The target is a DUF4351 domain-containing protein from Calotrichaceae.

Target sequence: MPQHDIHRYFSNILLAPNRREKNDIISTCVKYCVYLRDIPTDNLTPEDEDFMRTMAEIDAWYEAEMNKAELKGELKGELKGKLEGKIESAMTLIRVKFGSDILTPQIVSQLQKLNTKQLDDFLVGIINWQQQEEMSEWLFGNEKV

Starting binder sequence: GNLSLYEIIRFVIFVLHLLMEENGKDYEAIIRLKDKDGKERVITITVFKDGTFEKDYSEEELEELIREFPLSSIDPDEVEVEVEEL

In silico complex, binder last:
Amino acid sequence: MPQHDIHRYFSNILLAPNRREKNDIISTCVKYCVYLRDIPTDNLTPEDEDFMRTMAEIDAWYEAEMNKAELKGELKGELKGKLEGKIESAMTLIRVKFGSDILTPQIVSQLQKLNTKQLDDFLVGIINWQQQEEMSEWLFGNEKV
Amino acid sequence: GNLSLYEIIRFVIFVLHLLMEENGKDYEAIIRLKDKDGKERVITITVFKDGTFEKDYSEEELEELIREFPLSSIDPDEVEVEVEEL
């Protein structure tokens, strides 16, 4: 097999002038990985060893990226749960204060569009509003026209 | 020197990441593998501008793929990787 330099492959992939040449280089590099499967560790050239070492570095990089993705997903889930809890509280307060028949799909839809700050403002407002019309005006009035 | 499909897939993901970092674009790779009996498998991977990536397989499906499609059965000349800027 011809000698291979993985760093030259990376440079050539980035510098390739078109998709076909880029894909040819990537495919060649993957074919080299398949070739390396059959070489005993004792028979690796220095270039082969550098390629294998770089593959190990890529493996470590991949694990780090997976950990980042997992953490990002956990943060999104926590925020979503907090919003859902506030929406549930808002719906309960509407039922208790104005009646279950006031909680229409349109009102539920508008509650679901609110961010955390707006939901907090709604929860304070519902405590003080005397009439359901005050709630409706607040909830739909922020959408002028 | 004992590589598997797992390392090849991670290599491809890394290449997509390099392209995304260099060009600021989303990238998709399609990996086509054919064994000596003509059996084909296709793997699709996407790397997004925000650094996240998606795969069209679960880790459980990958374990099954490695067992059904060991690297030793793959003809190097039948390996194709297609990368596309999205």

All structures and effects described here were predicted by computation, and none was confirmed by experiment.

## Mutant 1

The first mutant combined Phe11Tyr, Phe14Tyr and Lys55Phe. In the binder's first helix, Phe11 lay against target Phe10, Cys29, Val30 and Met55, and Phe14 against target Phe10, Ile58 and Trp61. Loop residue Lys55 hydrogen-bonded to target Tyr62.

The modelled interaction became far weaker, and the starting design was kept. Tyr11 added target Ile58 to its neighbors, Tyr14 lost target Phe10, and Phe55 found no lasting partner. Burying a hydroxyl among the apolar residues around position 11 may have been costly.

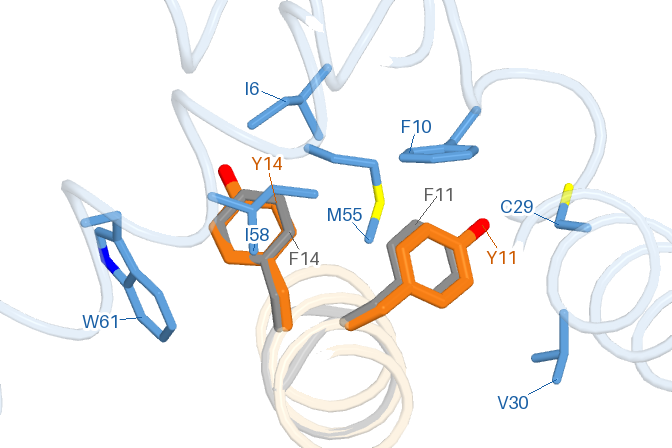
Phe11Tyr and Phe14Tyr near target Phe10, Met55 and Trp61, with the old binder overlaid on the new pose, old side chains gray, new ones orange and target residues blue. The close-ups each come from a single predicted structure, whose polar contacts are dashed; only those that persist from model to model count as bonds in the text.

## Mutant 2

Phe14Tyr was next paired with Lys55Leu, again altering the binder's aromatic contact and its hydrogen bond to target Tyr62.

The ranking hardly moved, and neither edit was retained. Tyr14 preserved its predecessor's contacts, while Leu55 made no persistent ones. Both tyrosine at 14 and loss of the bond seemed tolerable, making Phe11Tyr the leading suspect in mutant 1.

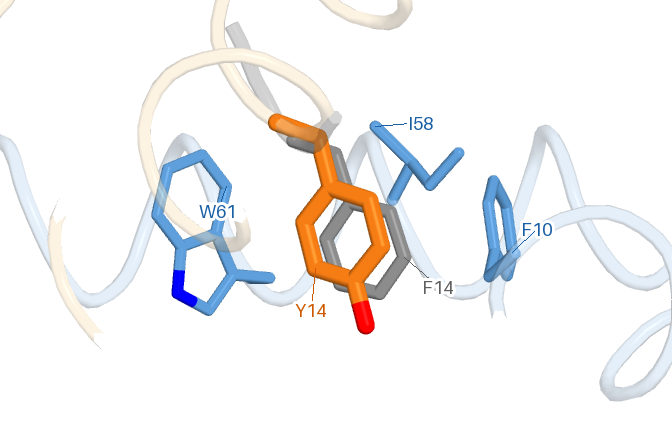
Phe14Tyr beside target Phe10, Ile58 and Trp61.

## Mutant 3

Val15Ile enlarged a first-helix residue that touched target Ile13 and Ile26. Thr44Ile changed a strand position outside the interface.

The pair was computed to be neutral and was set aside. Ile15 also reached target Phe10, but apparently one extra methyl group mattered little here.

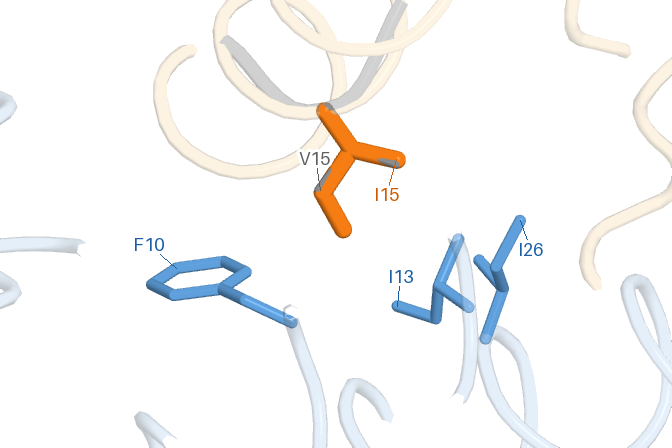
Val15Ile among target Phe10, Ile13 and Ile26, with the old binder overlaid on the new pose.

## Mutant 4

The edits were Gly1Ser, Phe53Pro and Ile66Glu. The binder's terminal Gly1 only grazed the target around Leu36 and Ile39, loop residue Phe53 rested on target Tyr62, Glu65 and Met66, and Ile66 in the second helix had no regular partner.

This mutant ranked higher and became the best design so far. Ser1 hydrogen-bonded to the backbone of target Leu36, formed a main-chain bond with Ile39 and touched Met52. Pro53 retained only target Met66, and Glu66 stayed clear. Anchoring the terminus plausibly helped, although no edit was tested alone.

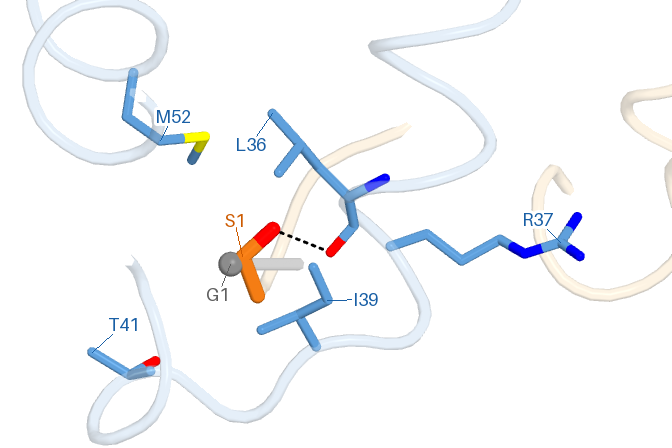
Gly1Ser near target Leu36, Arg37, Ile39 and Met52.

## Mutant 5

Glu80Asp and Val83Pro altered the binder's third strand. Glu80 brushed target Ser27, while Val83 touched target Ile26 and bonded through its backbone to Asn23.

The modelled interaction was essentially unchanged, so the edits were dropped. Asp80 remained peripheral. Pro83, which has no amide hydrogen, lost the bond but nestled against target Asn23 and Ile26, perhaps in compensation.

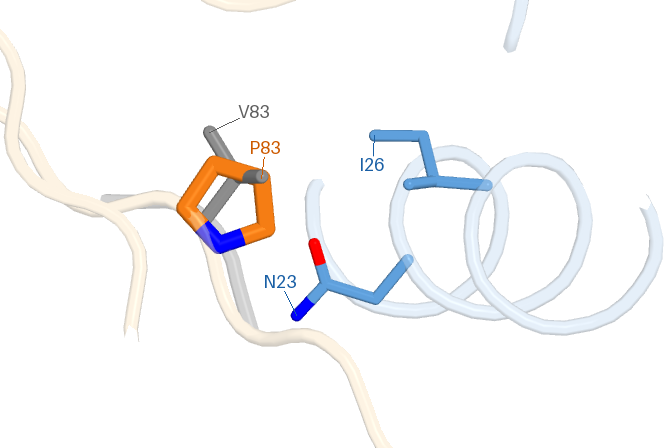
Val83Pro beside target Asn23 and Ile26.

## Mutant 6

Arg10Met, Ile13Leu and Val15Phe all fell in the binder's first helix. Arg10 had been seen touching target Tyr62 and forming salt bridges with Asp59 and Glu63. Ile13 lay on target Trp61 and Tyr62, and Val15 on target Ile13 and Ile26.

The combination was computed to be unfavorable and was discarded. Met10 contacted target Ile58 and Tyr62 without salt bridges, Leu13 kept the same partners, and Phe15 added target Phe10. Binder Phe11 and Glu22 lost target Val30 and Leu14, respectively, suggesting that the ring at 15 may have nudged the helix.

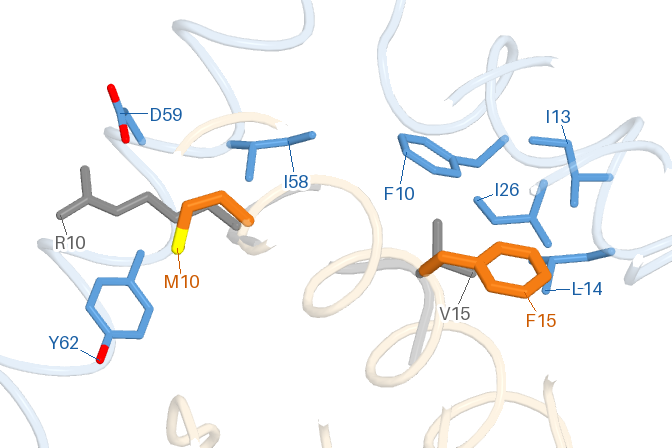
Arg10Met and Val15Phe with target Phe10, Ile13, Ile26, Asp59 and Tyr62.

## Mutant 7

Phe11Leu was combined with Val15Ile. These binder positions, a helical turn apart, faced the hydrophobic surface formed by target Phe10, Ile13, Ile26, Cys29, Val30 and Met55.

The modelled interaction grew stronger, and both edits were carried forward. Leu11 held target Phe10, Cys29 and Met55 but released Val30, while Ile15 kept valine's partners. Since Val15Ile had done little in mutant 3, leucine was the likelier contributor, perhaps fitting more easily than a rigid ring.

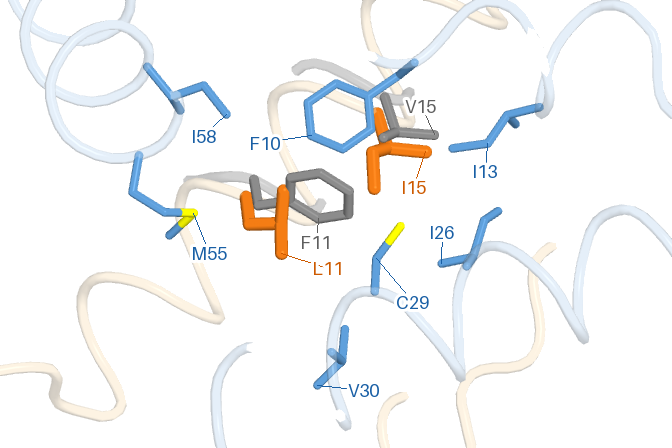
Phe11Leu and Val15Ile against target Phe10, Ile26, Cys29 and Met55.

## Mutant 8

This mutant carried Glu7His, Ile8Val and Glu54Lys. In the first helix, Glu7 touched target Met55 and sat near the like-charged Asp59, while Ile8 contacted target Val30 and Cys33. Loop residue Glu54 had no stable contact.

It ranked higher and took over as the best design so far. His7 kept target Met55 without the repulsion, Val8 only skimmed the surface, and Lys54 remained free. Binder Leu11 gained target Cys33, and Ile15 gained target Phe10. Charge relief or closer seating of the helix could have accounted for the gain.

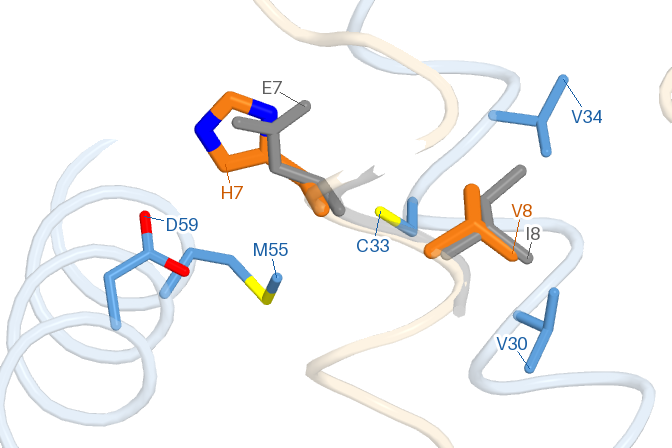
Glu7His and Ile8Val near target Val30, Cys33, Met55 and Asp59.

## Mutant 9

Leu3Glu, Leu71His and Val83Phe were introduced together. Near the binder's terminus, Leu3 lay among target Cys33, Leu36, Arg37 and Met52. Loop residue Leu71 touched target Val34 and Arg37, and Val83 touched Ile26, with backbone bonds to Arg19 and Asn23.

The result was computed to be unfavorable, and the edits were abandoned. Glu3 disengaged, and binder Ser1 lost its hydrogen bonds. His71 kept only target Arg37, while Phe83 spread onto target Lys22 and its neighbors. A carboxylate in a largely apolar site probably loosened the terminus.

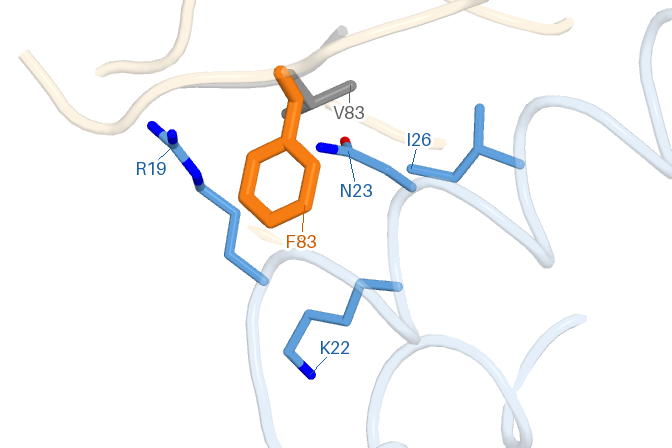
Val83Phe among target Arg19, Lys22, Asn23 and Ile26.

## Mutant 10

The edits were Arg10Glu, Glu22Thr and Glu59Asp. By now binder Arg10 contacted only target Tyr62. Glu22 touched target Leu14, and Glu59 in the second helix lay near target Glu63.

The ranking stayed about level, and nothing was adopted. Thr22 kept its partner and binder Asp59 made no lasting contact. Glu10 lay close to the target's acidic Asp59 and Glu63, so a positive charge at 10 seemed dispensable, though easing the repulsion at binder position 59 may have masked a cost.

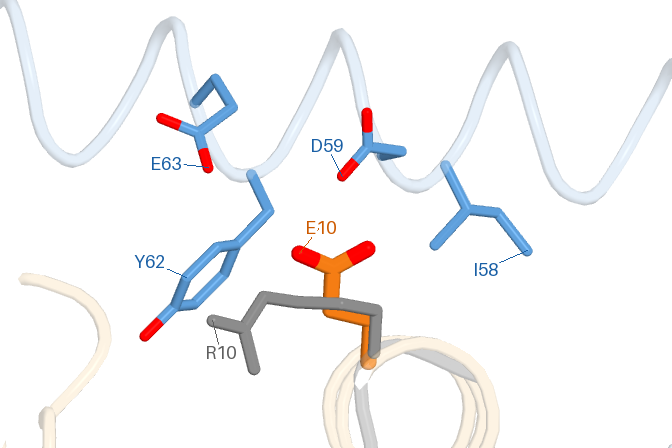
Arg10Glu near target Asp59, Tyr62 and Glu63.

## Mutant 11

Ile13Leu changed the binder residue lying on target Trp61 and Tyr62, and Glu80Lys reversed a charge at the fringe of target Ser27.

No appreciable effect was computed, and the best design so far stood. Leu13 covered the same rings and Lys80 stayed marginal, suggesting that Ile13Leu had not been the liability in mutant 6.

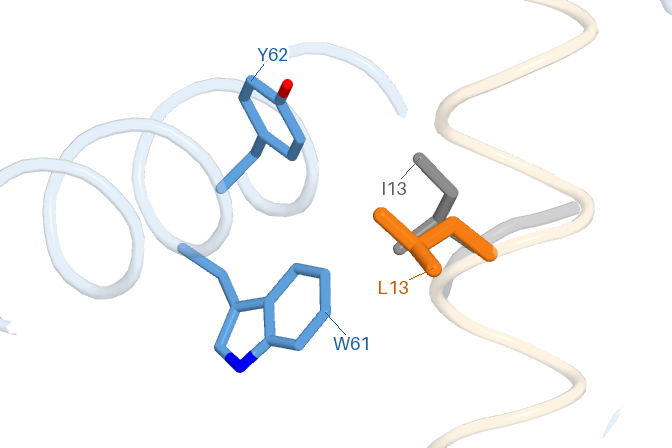
Ile13Leu against target Trp61 and Tyr62.

## Mutant 12

Leu18Asp replaced a first-helix residue touching target Phe10. Glu84Ile replaced the strand residue that formed a salt bridge with target Arg19.

The modelled interaction weakened, and both edits were left behind. Asp18 traded target Phe10 for a hydrogen bond to target His7, and Ile84 scarcely reached Arg19. The new bond apparently did not repay the lost hydrophobic contact, the lost ion pair, or both.

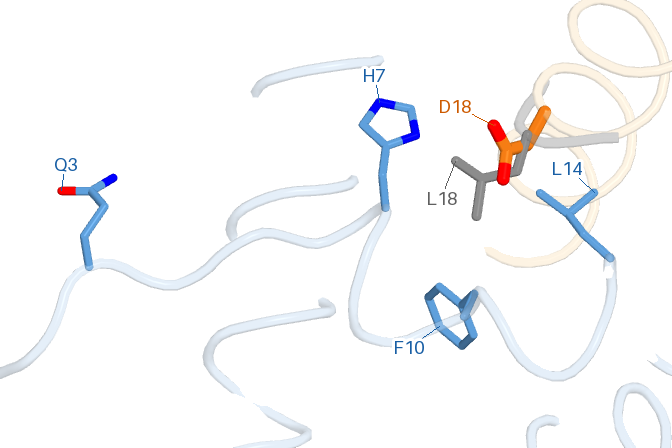
Leu18Asp near target His7, Phe10 and Leu14.

## Mutant 13

This mutant joined Ser1Val, Phe14Ile and Leu19Phe. Binder Ser1 bonded to the backbone of target Leu36, Arg37 and Ile39. Phe14 sat among target Phe10, Ile58 and Trp61, and Leu19, farther along the helix, touched target Ile13 and Lys22.

It ranked far lower and was not kept. The pose shifted, with Ile14 leaving target Phe10 and Trp61 for Asp59 and Tyr62, and Phe19 extending to target Ile25 and Ile26. Val1 made main-chain bonds and apolar contacts but lacked serine's hydroxyl. Losing the ring at 14 may have unseated the helix, although either companion edit could have contributed.

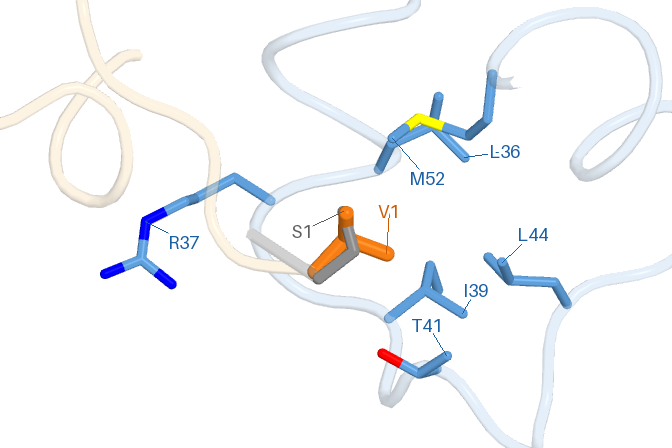
Ser1Val near target Leu36, Ile39, Leu44 and Met52.

## Mutant 14

Leu11Ile, Phe14Leu and Ile15Trp reshaped the middle of the binder's first helix. All three original residues touched target Phe10, with Leu11 also reaching Cys29, Val30, Cys33 and Met55.

The set was computed to be strongly unfavorable and was discarded. Ile11 retained only target Cys29 and Met55, Leu14 kept phenylalanine's partners, and Trp15 left target Phe10 and reached Lys22. Shape probably mattered as well as hydrophobicity, with branching near the backbone at 11, a missing ring at 14 and bulk at 15 all possible causes.

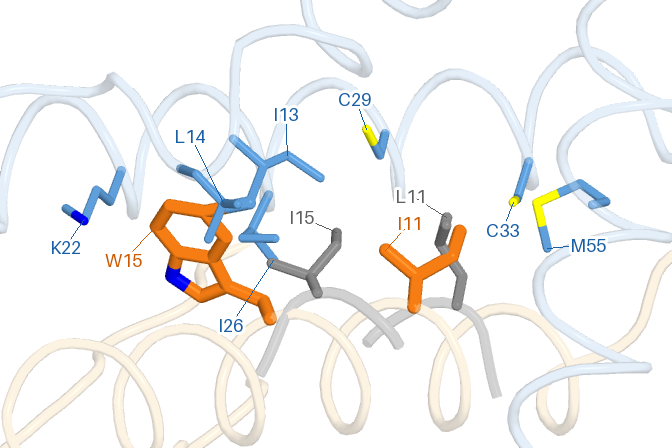
Leu11Ile and Ile15Trp with target Ile13, Lys22, Ile26, Cys29 and Met55.

## Mutant 15

Ile13Leu, facing target Trp61 and Tyr62, was now paired with Thr52Ser, at a binder loop position touching target Ala69.

The modelled interaction held steady, and neither edit was taken up. Leu13 again matched isoleucine's contacts. Ser52 lost target Ala69, which presumably contributed little.

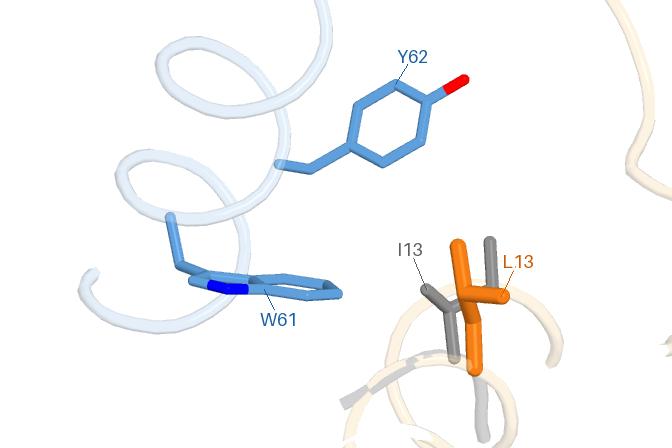
Ile13Leu beside target Trp61 and Tyr62.

## Mutant 16

The edits were Val8Leu, Ser72Asp and Val79Tyr. Binder Val8 lightly touched target Val30, Cys33 and Val34. In the loop before the third strand, Ser72 skirted target Arg37, and Val79 rested on Val30 and Lys31.

The mutant ranked much lower, leaving the best design so far in place. Leu8 engaged target Val30 and Cys33, Tyr79 added hydrogen bonds to the backbone of target Ser27 and Lys31, and Asp72 stayed peripheral. These contacts did not explain the drop, though binder Leu11 lost target Cys33, possibly through crowding.

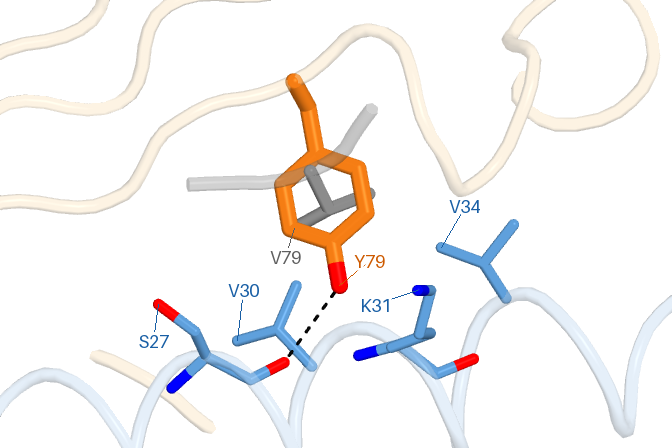
Val79Tyr near target Ser27, Val30, Lys31 and Val34.

## Mutant 17

Leu71Ile altered the loop residue that touched target Val34 and Arg37 and bonded to the latter through its backbone. Glu82Ile changed a strand residue glancing off target Asn23.

The computed effect was negligible, and the edits were not retained. Ile71 reproduced leucine's interactions and Ile82 stayed at the margin, so both sites appeared permissive.

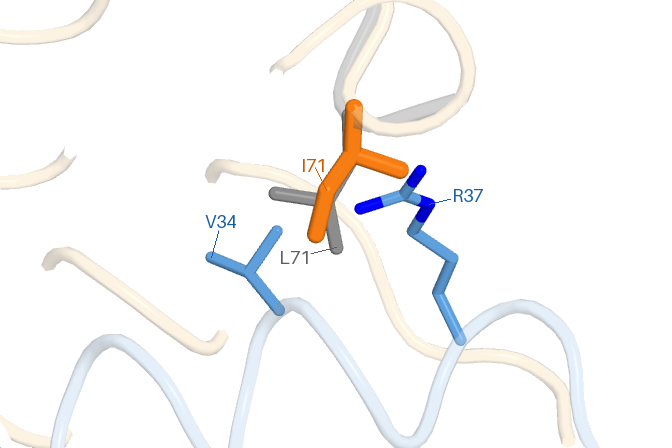
Leu71Ile beside target Val34 and Arg37.

## What the predictions favored

The best design overall was mutant 8, which ranked far higher than the start. It carried Gly1Ser, Glu7His, Ile8Val, Phe11Leu, Val15Ile, Phe53Pro, Glu54Lys and Ile66Glu, and its interface was predicted with confidence.

Final binder sequence: SNLSLYHVIRLVIFILHLLMEENGKDYEAIIRLKDKDGKERVITITVFKDGTPKKDYSEEELEELEREFPLSSIDPDEVEVEVEEL

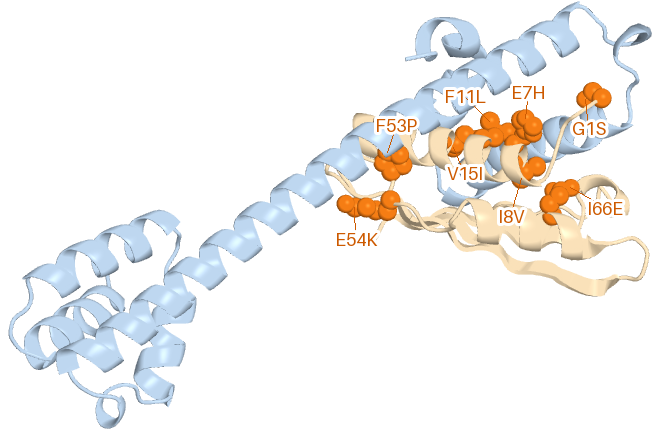
The final complex, with the target pale blue, the binder pale orange and side chains that differ from the start as orange spheres.

The predictions favored a binder helix with closely fitted hydrophobic residues around target Phe10, Ile26, Met55 and Trp61: leucine at 11, an aromatic ring at 14, isoleucine or valine at 15, isoleucine or leucine at 13, and leucines at 18 and 19. The best design also held the target's Leu36 to Ile39 segment with Ser1 and Leu3, placed histidine rather than an acid at 7, and kept valine at 8. Its later loop and strand added backbone bonds to target Arg37, Ser27 and Asn23, and a salt bridge from Glu84 to target Arg19. Binder positions 10, 52, 80 and 82 appeared tolerant.

Because edits came in groups, the warnings apply to combinations. The predictions disfavored mutants with tyrosine or isoleucine at binder position 11, no ring at 14, large aromatics at 15 or 19, acids at 3 or 18, loss of Glu84, or added bulk at 8 and 79. Extra contacts alone did not ensure stronger predicted binding, which seemed to depend more on side chains that let the helix sit snugly.